# Designing a minibinder for a family C56 peptidase

The target is a family C56 peptidase from Alphaproteobacteria, possibly one domain of the protein.

Target sequence: MSNLSAFKGKKIAIMVASGFNEEQFLIVQKTILAAEGSYTIISRDIGTTNGWASEKWGLSYPVDQSVSETLAIDYDALIIPGGANQIETLSNDLHVRRILRAFLRENEPVALAGVSTMLLTTIDAAKGRKVAASDADSALLIAAGAEIIDQPTVKDQNLISATSGEAGISDLLEMLAQAIKESAN

Starting binder: QRRHRARLEGDDLVLELKFPNGTWRRFRARIESEEQRERAREYIKAGDMMALAELIAELLRQQ

The two are predicted to dock like this:
């Protein structure tokens, strides 16, 4: 039985920088809308943010709210798609760090896809957490004190992580929905 | 207690990391430039576990 109905009536923050995995981003948007939820595109980018479509730049999408204006309390969950080309920008942005830290501190649901799991290391939030990570990302997470679970998607209470791949993003969204349901109780 | 070991084996960077449960995991990645080799040497000499882990991630993404 799917947990996706838990998105109904919920406001989901999708945080990205130019270079995000466009395929994953589109799956996230489609899934939330199909479940009668809503989303807000959060970015440091001004006006629009540009996706990465496999091996080249893809489409641009309007930014709904700046990271500088974003408060975790205004959202029911946070999701950050993967994307090797966005990770340097996200890692270095102080507001991205502030927002991610705020969600985790309040035990709000957070989903991190692919390389975006390394963002935990930028705010010293990896220690003691159970995460899914690809081989490429595992060394950094282990060095930061995380426990790598050999599954495509891992839910550690409010923190959900997934390796890359289409199946991983679908499971990530199911687990995020479950975390939203649990936080409502 | 030691949480990492690192060395160069020919053109490979080998990094071993200790899990919280005390077990070790080995990472091996091919160095593809002299710049990467010099960074690996520097990080090994410094004992910089986090820099070594970041370099491993970089190398594995390049394939």
């Amino acid at each position: 039985m799917s947990n996706l109905s838990a998105f109904k009536g919920k406001k989901i923050a999708i945080m990205v920088a130019s270079g995000f995995n466009e395929e994953q981003f589109l799956i996230v948007q489609k899934t939330i809308l199909a479940a009668e939820g809503s989303y807000t595109i959060i970015s440091r980018d001004i006006g629009t943010t540009n996706g990465w479509a496999s091996e080249k730049w893809g489409l641009s999408y309007p930014v709904d709210q700046s990271v500088s204006e974003t408060l975790a309390i205004d959202y029911d969950a946070l999701i950050i798609p993967g994307g090797a080309n966005q990770i340097e920008t996200l890692s270095n942005d102080l507001h991205v760090r502030r927002i991610l830290r705020a969600f985790l501190r309040e035990n709000e649901p957070v989903a991190l896809a692919g390389v975006s799991t390394m963002l935990l290391t930028t705010i010293d939030a990896a220690k003691g957490r159970k995460v899914a990570a690809s081989d490429a990302d595992s060394a950094l997470l282990i060095a930061a004190g995380a426990e790598i679970i050999d599954q495509p998607t891992v839910k550690d209470q409010n923190l959900i992580s997934a390796t890359s791949g289409e199946a991983g993003i679908s499971d990530l969204l199911e687990m995020l929905a479950q975390a939203i349901k649990e936080s409502a109780n | 207690q030691r949480r990492h070991r690192a060395r160069l084996e020919g053109d490979d960077l080998v990094l071993e990391l200790k899990f919280p449960n005390g077990t070790w995991r080995r990472f091996r990645a091919r160095i593809e430039s002299e710049e990467q080799r010099e960074r690996a040497r520097e990080y090994i000499k410094a004992g910089d576990m986090m820099a070594l882990a970041e370099l491993i991630a970089e190398l594995l993404r390049q394939q």

All structures and outcomes here are computed predictions, not experimental measurements.

## The binder's strands and the target helix

The first candidate makes the replacement F27T in the binder's third strand, where the phenylalanine rests on target S138, A139 and I142. Predicted affinity decreases sharply. No reliable binding arrangement emerges, probably because a small, polar threonine cannot cover the surface the ring did.

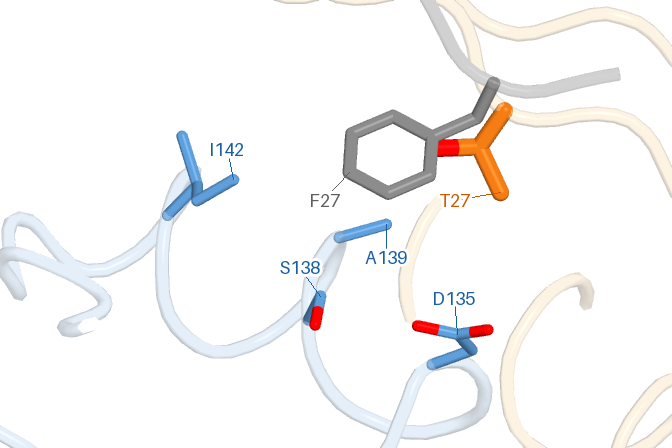
Binder F27T near target D135, S138, A139 and I142, with the old side chain gray, the new one orange and target residues blue. Dashes in these pictures mark polar contacts in a single prediction; the text goes by what most predictions agree on, which may be fewer bonds.

On the same strand, R25K replaces an arginine that forms a salt bridge with target D135. This is expected to help, and the candidate becomes the working design. Lysine keeps the bridge, while binder F19 gains target I148 and binder F27 loses target S138. These small shifts do not clearly explain the gain.

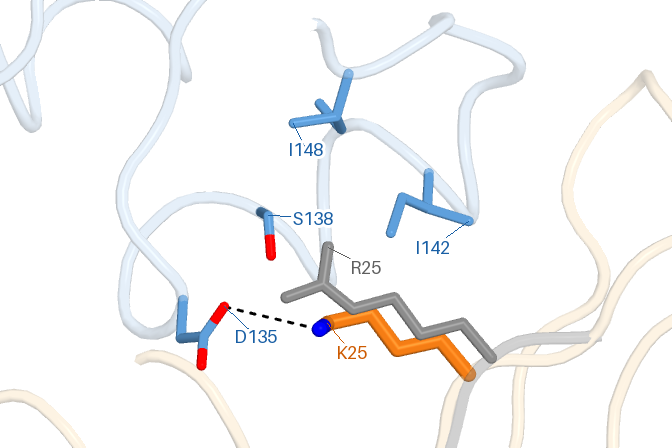
Binder R25K near target D135, S138, I142 and I148.

Next come F19V, N21S and K45A together. Binder F19, on the second strand, touches target I142 and I148; the other two make no lasting contact. Predicted affinity increases, and all three are carried forward. The valine keeps only I142, binder P20 reaches target E147, binder F27 regains target S138, and binder K25 loses its salt bridge. A smaller residue at 19 may let the adjoining loop settle closer, but no single replacement can be credited.

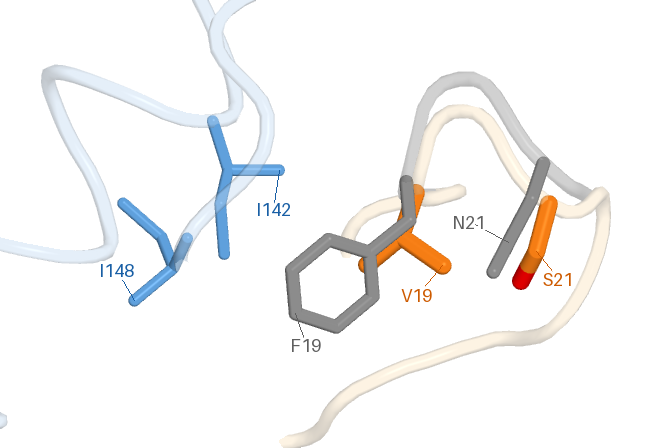
Binder F19V and N21S near target I142 and I148.

K25R reverses the earlier replacement, at a lysine that now only grazes target D135, S138 and I142. Predicted affinity is essentially unchanged, so lysine stays. Arginine restores the D135 salt bridge, which seems to be worth little here, perhaps because water competes for exposed charges.

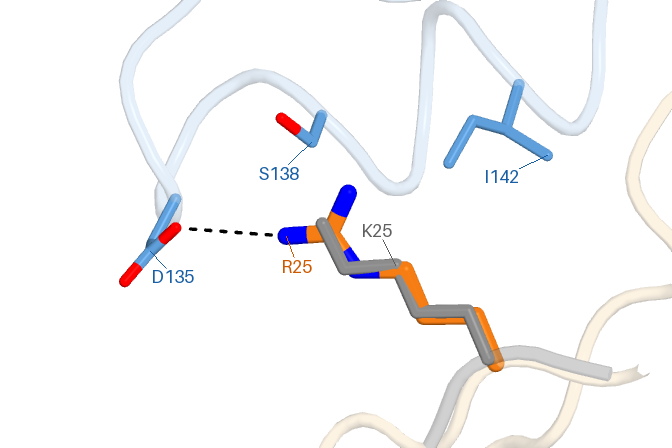
Binder K25R near target D135, S138 and I142.

## The binder's second helix

One candidate combines R5K and R26K, at strand positions with no regular target contact, with A53V, where the binder's second helix meets target A139 and L140. The set is predicted to destabilize the complex greatly. Valine adds target A143, but binder L17 and M49 both lose that residue, and binder P20 loses target E147. The branched side chain may wedge the surfaces apart, although its effect is not isolated.

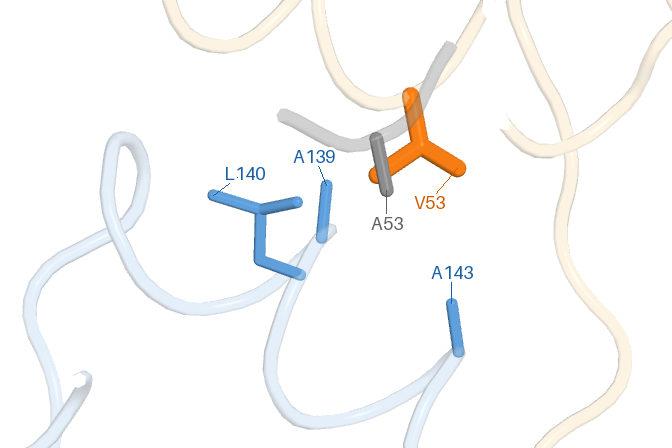
Binder A53V near target A139, L140 and A143.

Farther along the helix, L60R replaces a leucine lying against target A136. This is expected to hurt. Arginine keeps A136 and hydrogen-bonds to the backbone of target D135, yet binder I56 loses target A139. The new bond may not repay the disturbed nonpolar packing.

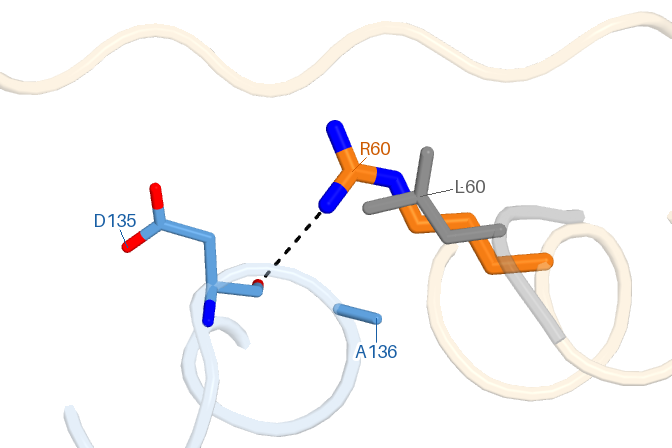
Binder L60R near target D135 and A136.

A53M, on its own, lengthens the alanine facing target A139 and L140. Predicted affinity decreases steeply, and the binder has no dependable placement. Together with the valine result, this suggests room for only a very small side chain.

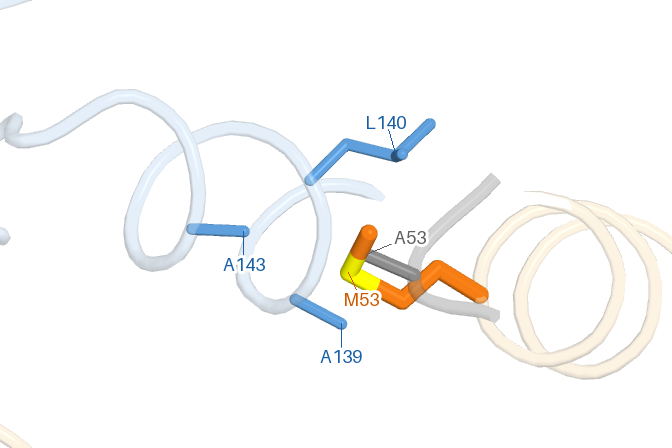
Binder A53M near target A139, L140 and A143.

## The nonpolar patch around target A139 and I142

With F27M, the binder's ring on target S138, A139 and I142 gives way to a flexible chain. The replacement is expected to hurt badly. Methionine holds only A139, so being hydrophobic is apparently not enough: the broad, rigid shape probably matters too.

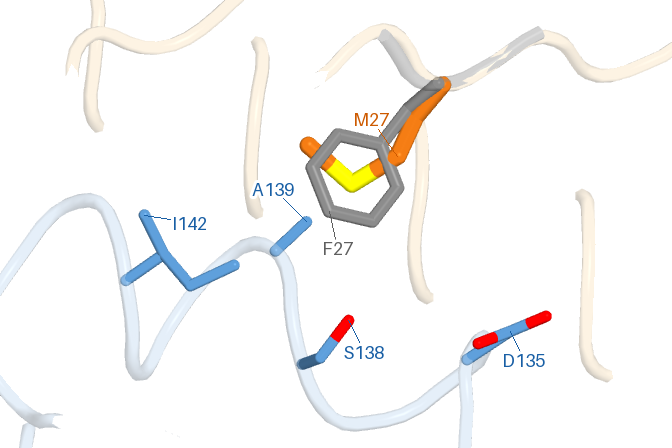
Binder F27M near target D135, S138, A139 and I142.

On the binder's second strand, L17Y replaces a leucine touching target A139, I142 and A143. It is predicted to destabilize the complex severely. No convincing bound structure results, plausibly because a large ring with a hydroxyl fits poorly in this snug, nonpolar spot.

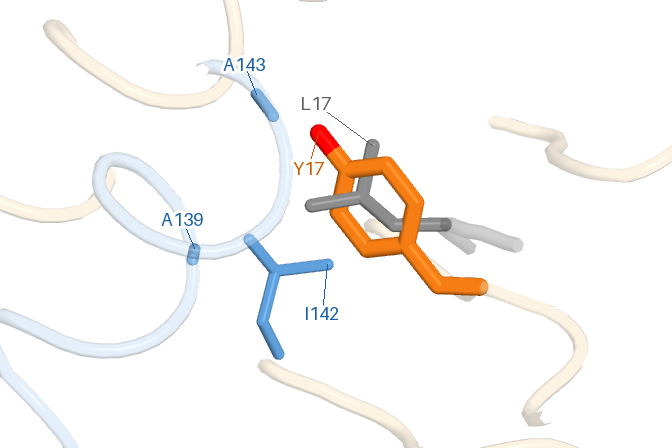
Binder L17Y near target A139, I142 and A143.

L17V, F27L and M49L change both of those strand residues, which share target A139 and I142, along with a helix methionine on target A143. Predicted affinity decreases greatly. Binder L49 keeps A143, but V17 retains only I142, and L27 loses target S138. Shrinking two central side chains likely leaves the interface underfilled, though the blame cannot be divided.

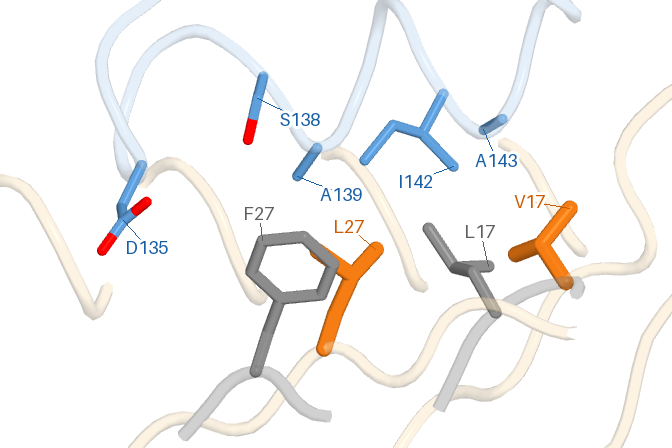
Binder F27L and L17V near target D135, S138, A139, I142 and A143.

Another candidate carries K25I, F27Y and M49W. Beforehand, binder K25 skims the target helix, F27 covers target S138, A139 and I142, and M49 touches target A143. The combination is expected to hurt considerably. The binder shifts position, putting I25 on target V115 and Y27 on target M118 and L140, while W49 finds no stable partner. The added bulk may be incompatible with the original fit.

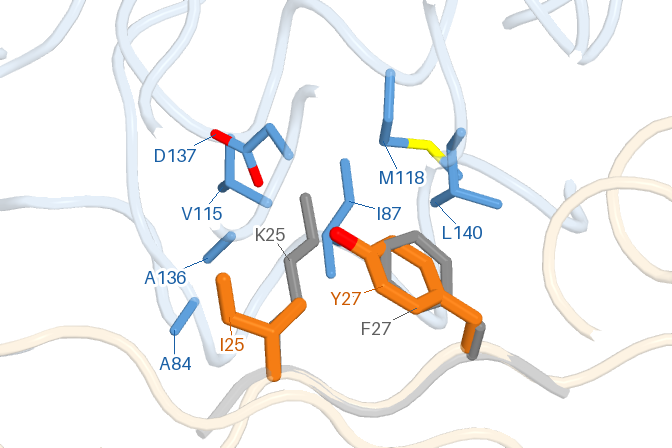
Binder F27Y and K25I near target V115, M118, A136, D137 and L140, with the old binder superimposed on the candidate's position.

## The rim and the target's 145–148 loop

R61H alters the end of the binder's second helix, where arginine currently leans on target V115. Predicted affinity barely moves, and the working design keeps arginine. Histidine touches target A136 and hydrogen-bonds to target D137, suggesting an edge position that can trade one modest contact for another.

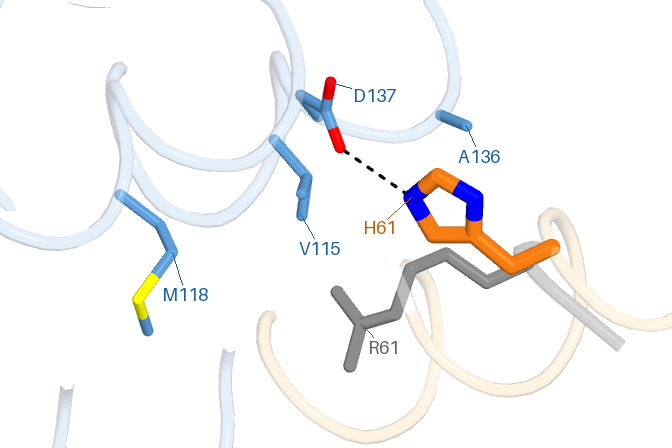
Binder R61H near target V115, M118, A136 and D137.

R3Y replaces a binder loop arginine that hydrogen-bonds to the backbone of target A143. This is predicted to destabilize the complex. Tyrosine makes no persistent contact. Backbone carbonyls at a helix's end are free to accept hydrogen bonds, and a long, positive arginine is probably better suited to reach them.

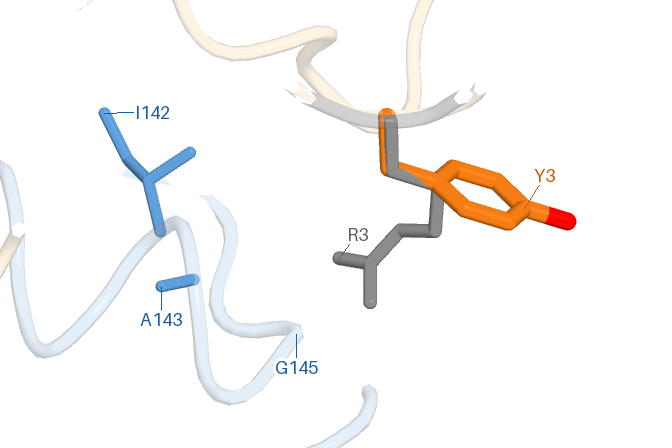
Binder R3Y near target I142, A143 and G145.

V19Q puts a polar side chain where the binder's valine touches only target I142. Predicted affinity increases, and glutamine joins the working design. It keeps I142, adds target E147 and hydrogen-bonds to the backbone of target I148. Binder P20 also gains target A146, and binder S21 bonds to E147 through both backbone and side chain. Engaging this loop apparently outweighs losing binder L17's contact with target A143 and binder M50's with target A144.

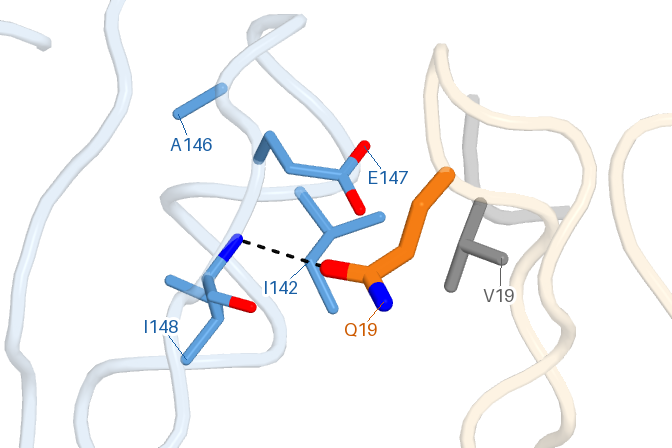
Binder V19Q near target I142, A146, E147 and I148.

R3I, L17K and F27Y arrive together, at binder residues that all meet target I142, R3 through a hydrogen bond to its backbone. A large decrease in predicted affinity follows. Tyrosine hydrogen-bonds to target S138, but isoleucine loses contact and lysine gives up target A139. Losing the backbone bond and placing a charge in a nonpolar patch are both plausible costs; tyrosine's own effect is unresolved.

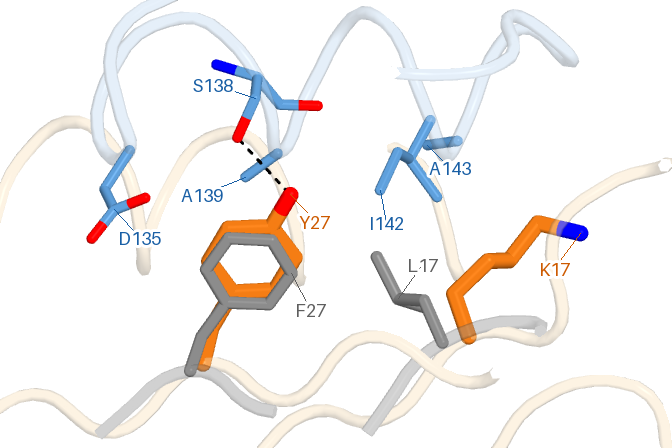
Binder F27Y and L17K near target D135, S138, A139, I142 and A143.

K18S shortens a binder strand residue that just brushes target I142. It is expected to make little difference and is not kept. Serine is equally peripheral, probably because neighboring side chains on a strand point opposite ways, leaving 18 turned away while 17 and 19 face the target.

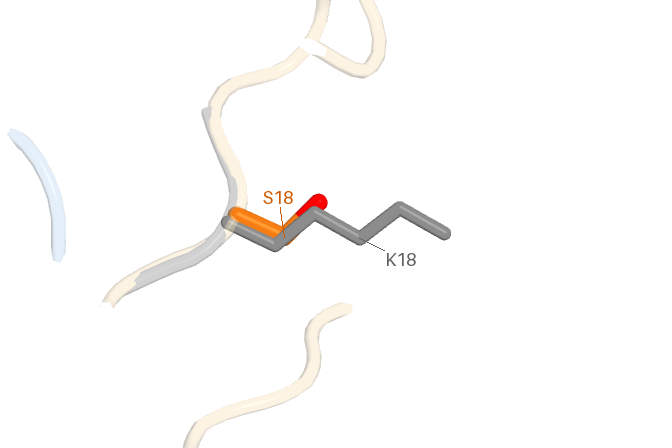
Binder K18S, with no target residue close enough to be drawn.

S21T, I56F and A57E span two regions: binder S21 hydrogen-bonds to target E147, while binder I56 and A57 touch target A139 and L140, respectively. The trio is predicted to destabilize the complex strongly. Threonine touches E147 without the hydrogen bonds, phenylalanine keeps A139, and glutamate moves to target M118. Lost bonds, crowding or a charge beside nonpolar residues could each contribute.

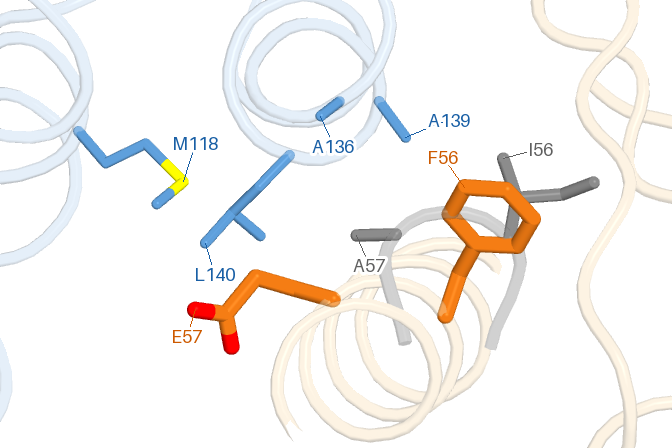
Binder A57E and I56F near target M118, A136, A139 and L140.

P20K replaces the binder loop proline nestled against target A146 and E147. This is expected to hurt. The lysine's backbone hydrogen-bonds to E147, but the packing disappears and no salt bridge forms. Proline's rigid ring probably supplies both contact surface and loop shape.

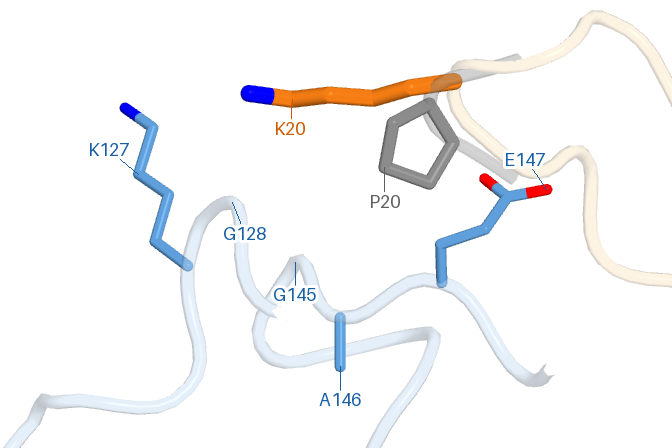
Binder P20K near target K127, G128, G145, A146 and E147.

## What this target wants from a binder

The best design is the V19Q candidate, which differs from the start by F19Q, N21S, R25K and K45A. Its predicted affinity is much higher, and its interface is modelled with confidence.

Final binder: QRRHRARLEGDDLVLELKQPSGTWKRFRARIESEEQRERAREYIAAGDMMALAELIAELLRQQ

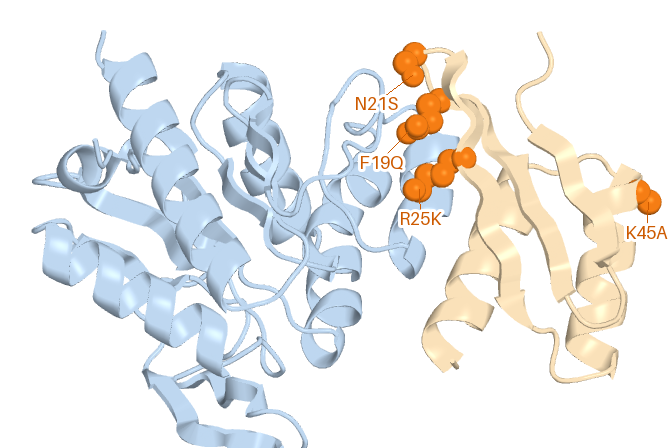
The whole final complex, with the target pale blue, the binder pale orange and side chains that differ from the start as orange spheres.

The predictions favor a closely fitted nonpolar surface against the target helix, centered on target A139, L140, I142 and A143. On the binder, that means phenylalanine at 27, leucine at 17 and tiny alanine at 53, supported by L60. Binder M49, M50, I56 and A57 complete the surface, though none was varied alone.

At the rim, the predictions favor hydrogen bonds to the target's backbone, from binder R3 at the helix's end and binder Q19 along the loop. Rigid binder P20 lies beside that loop, and binder S21 bonds to target E147. Binder positions 18 and 61 tolerate the alternatives tried, and a salt bridge from binder 25 to target D135 appears optional.

They disfavor enlarging binder 53, trading the ring at 27 for a smaller or floppier side chain, placing a bulky or charged residue at 17, and giving up nonpolar packing for an isolated hydrogen bond.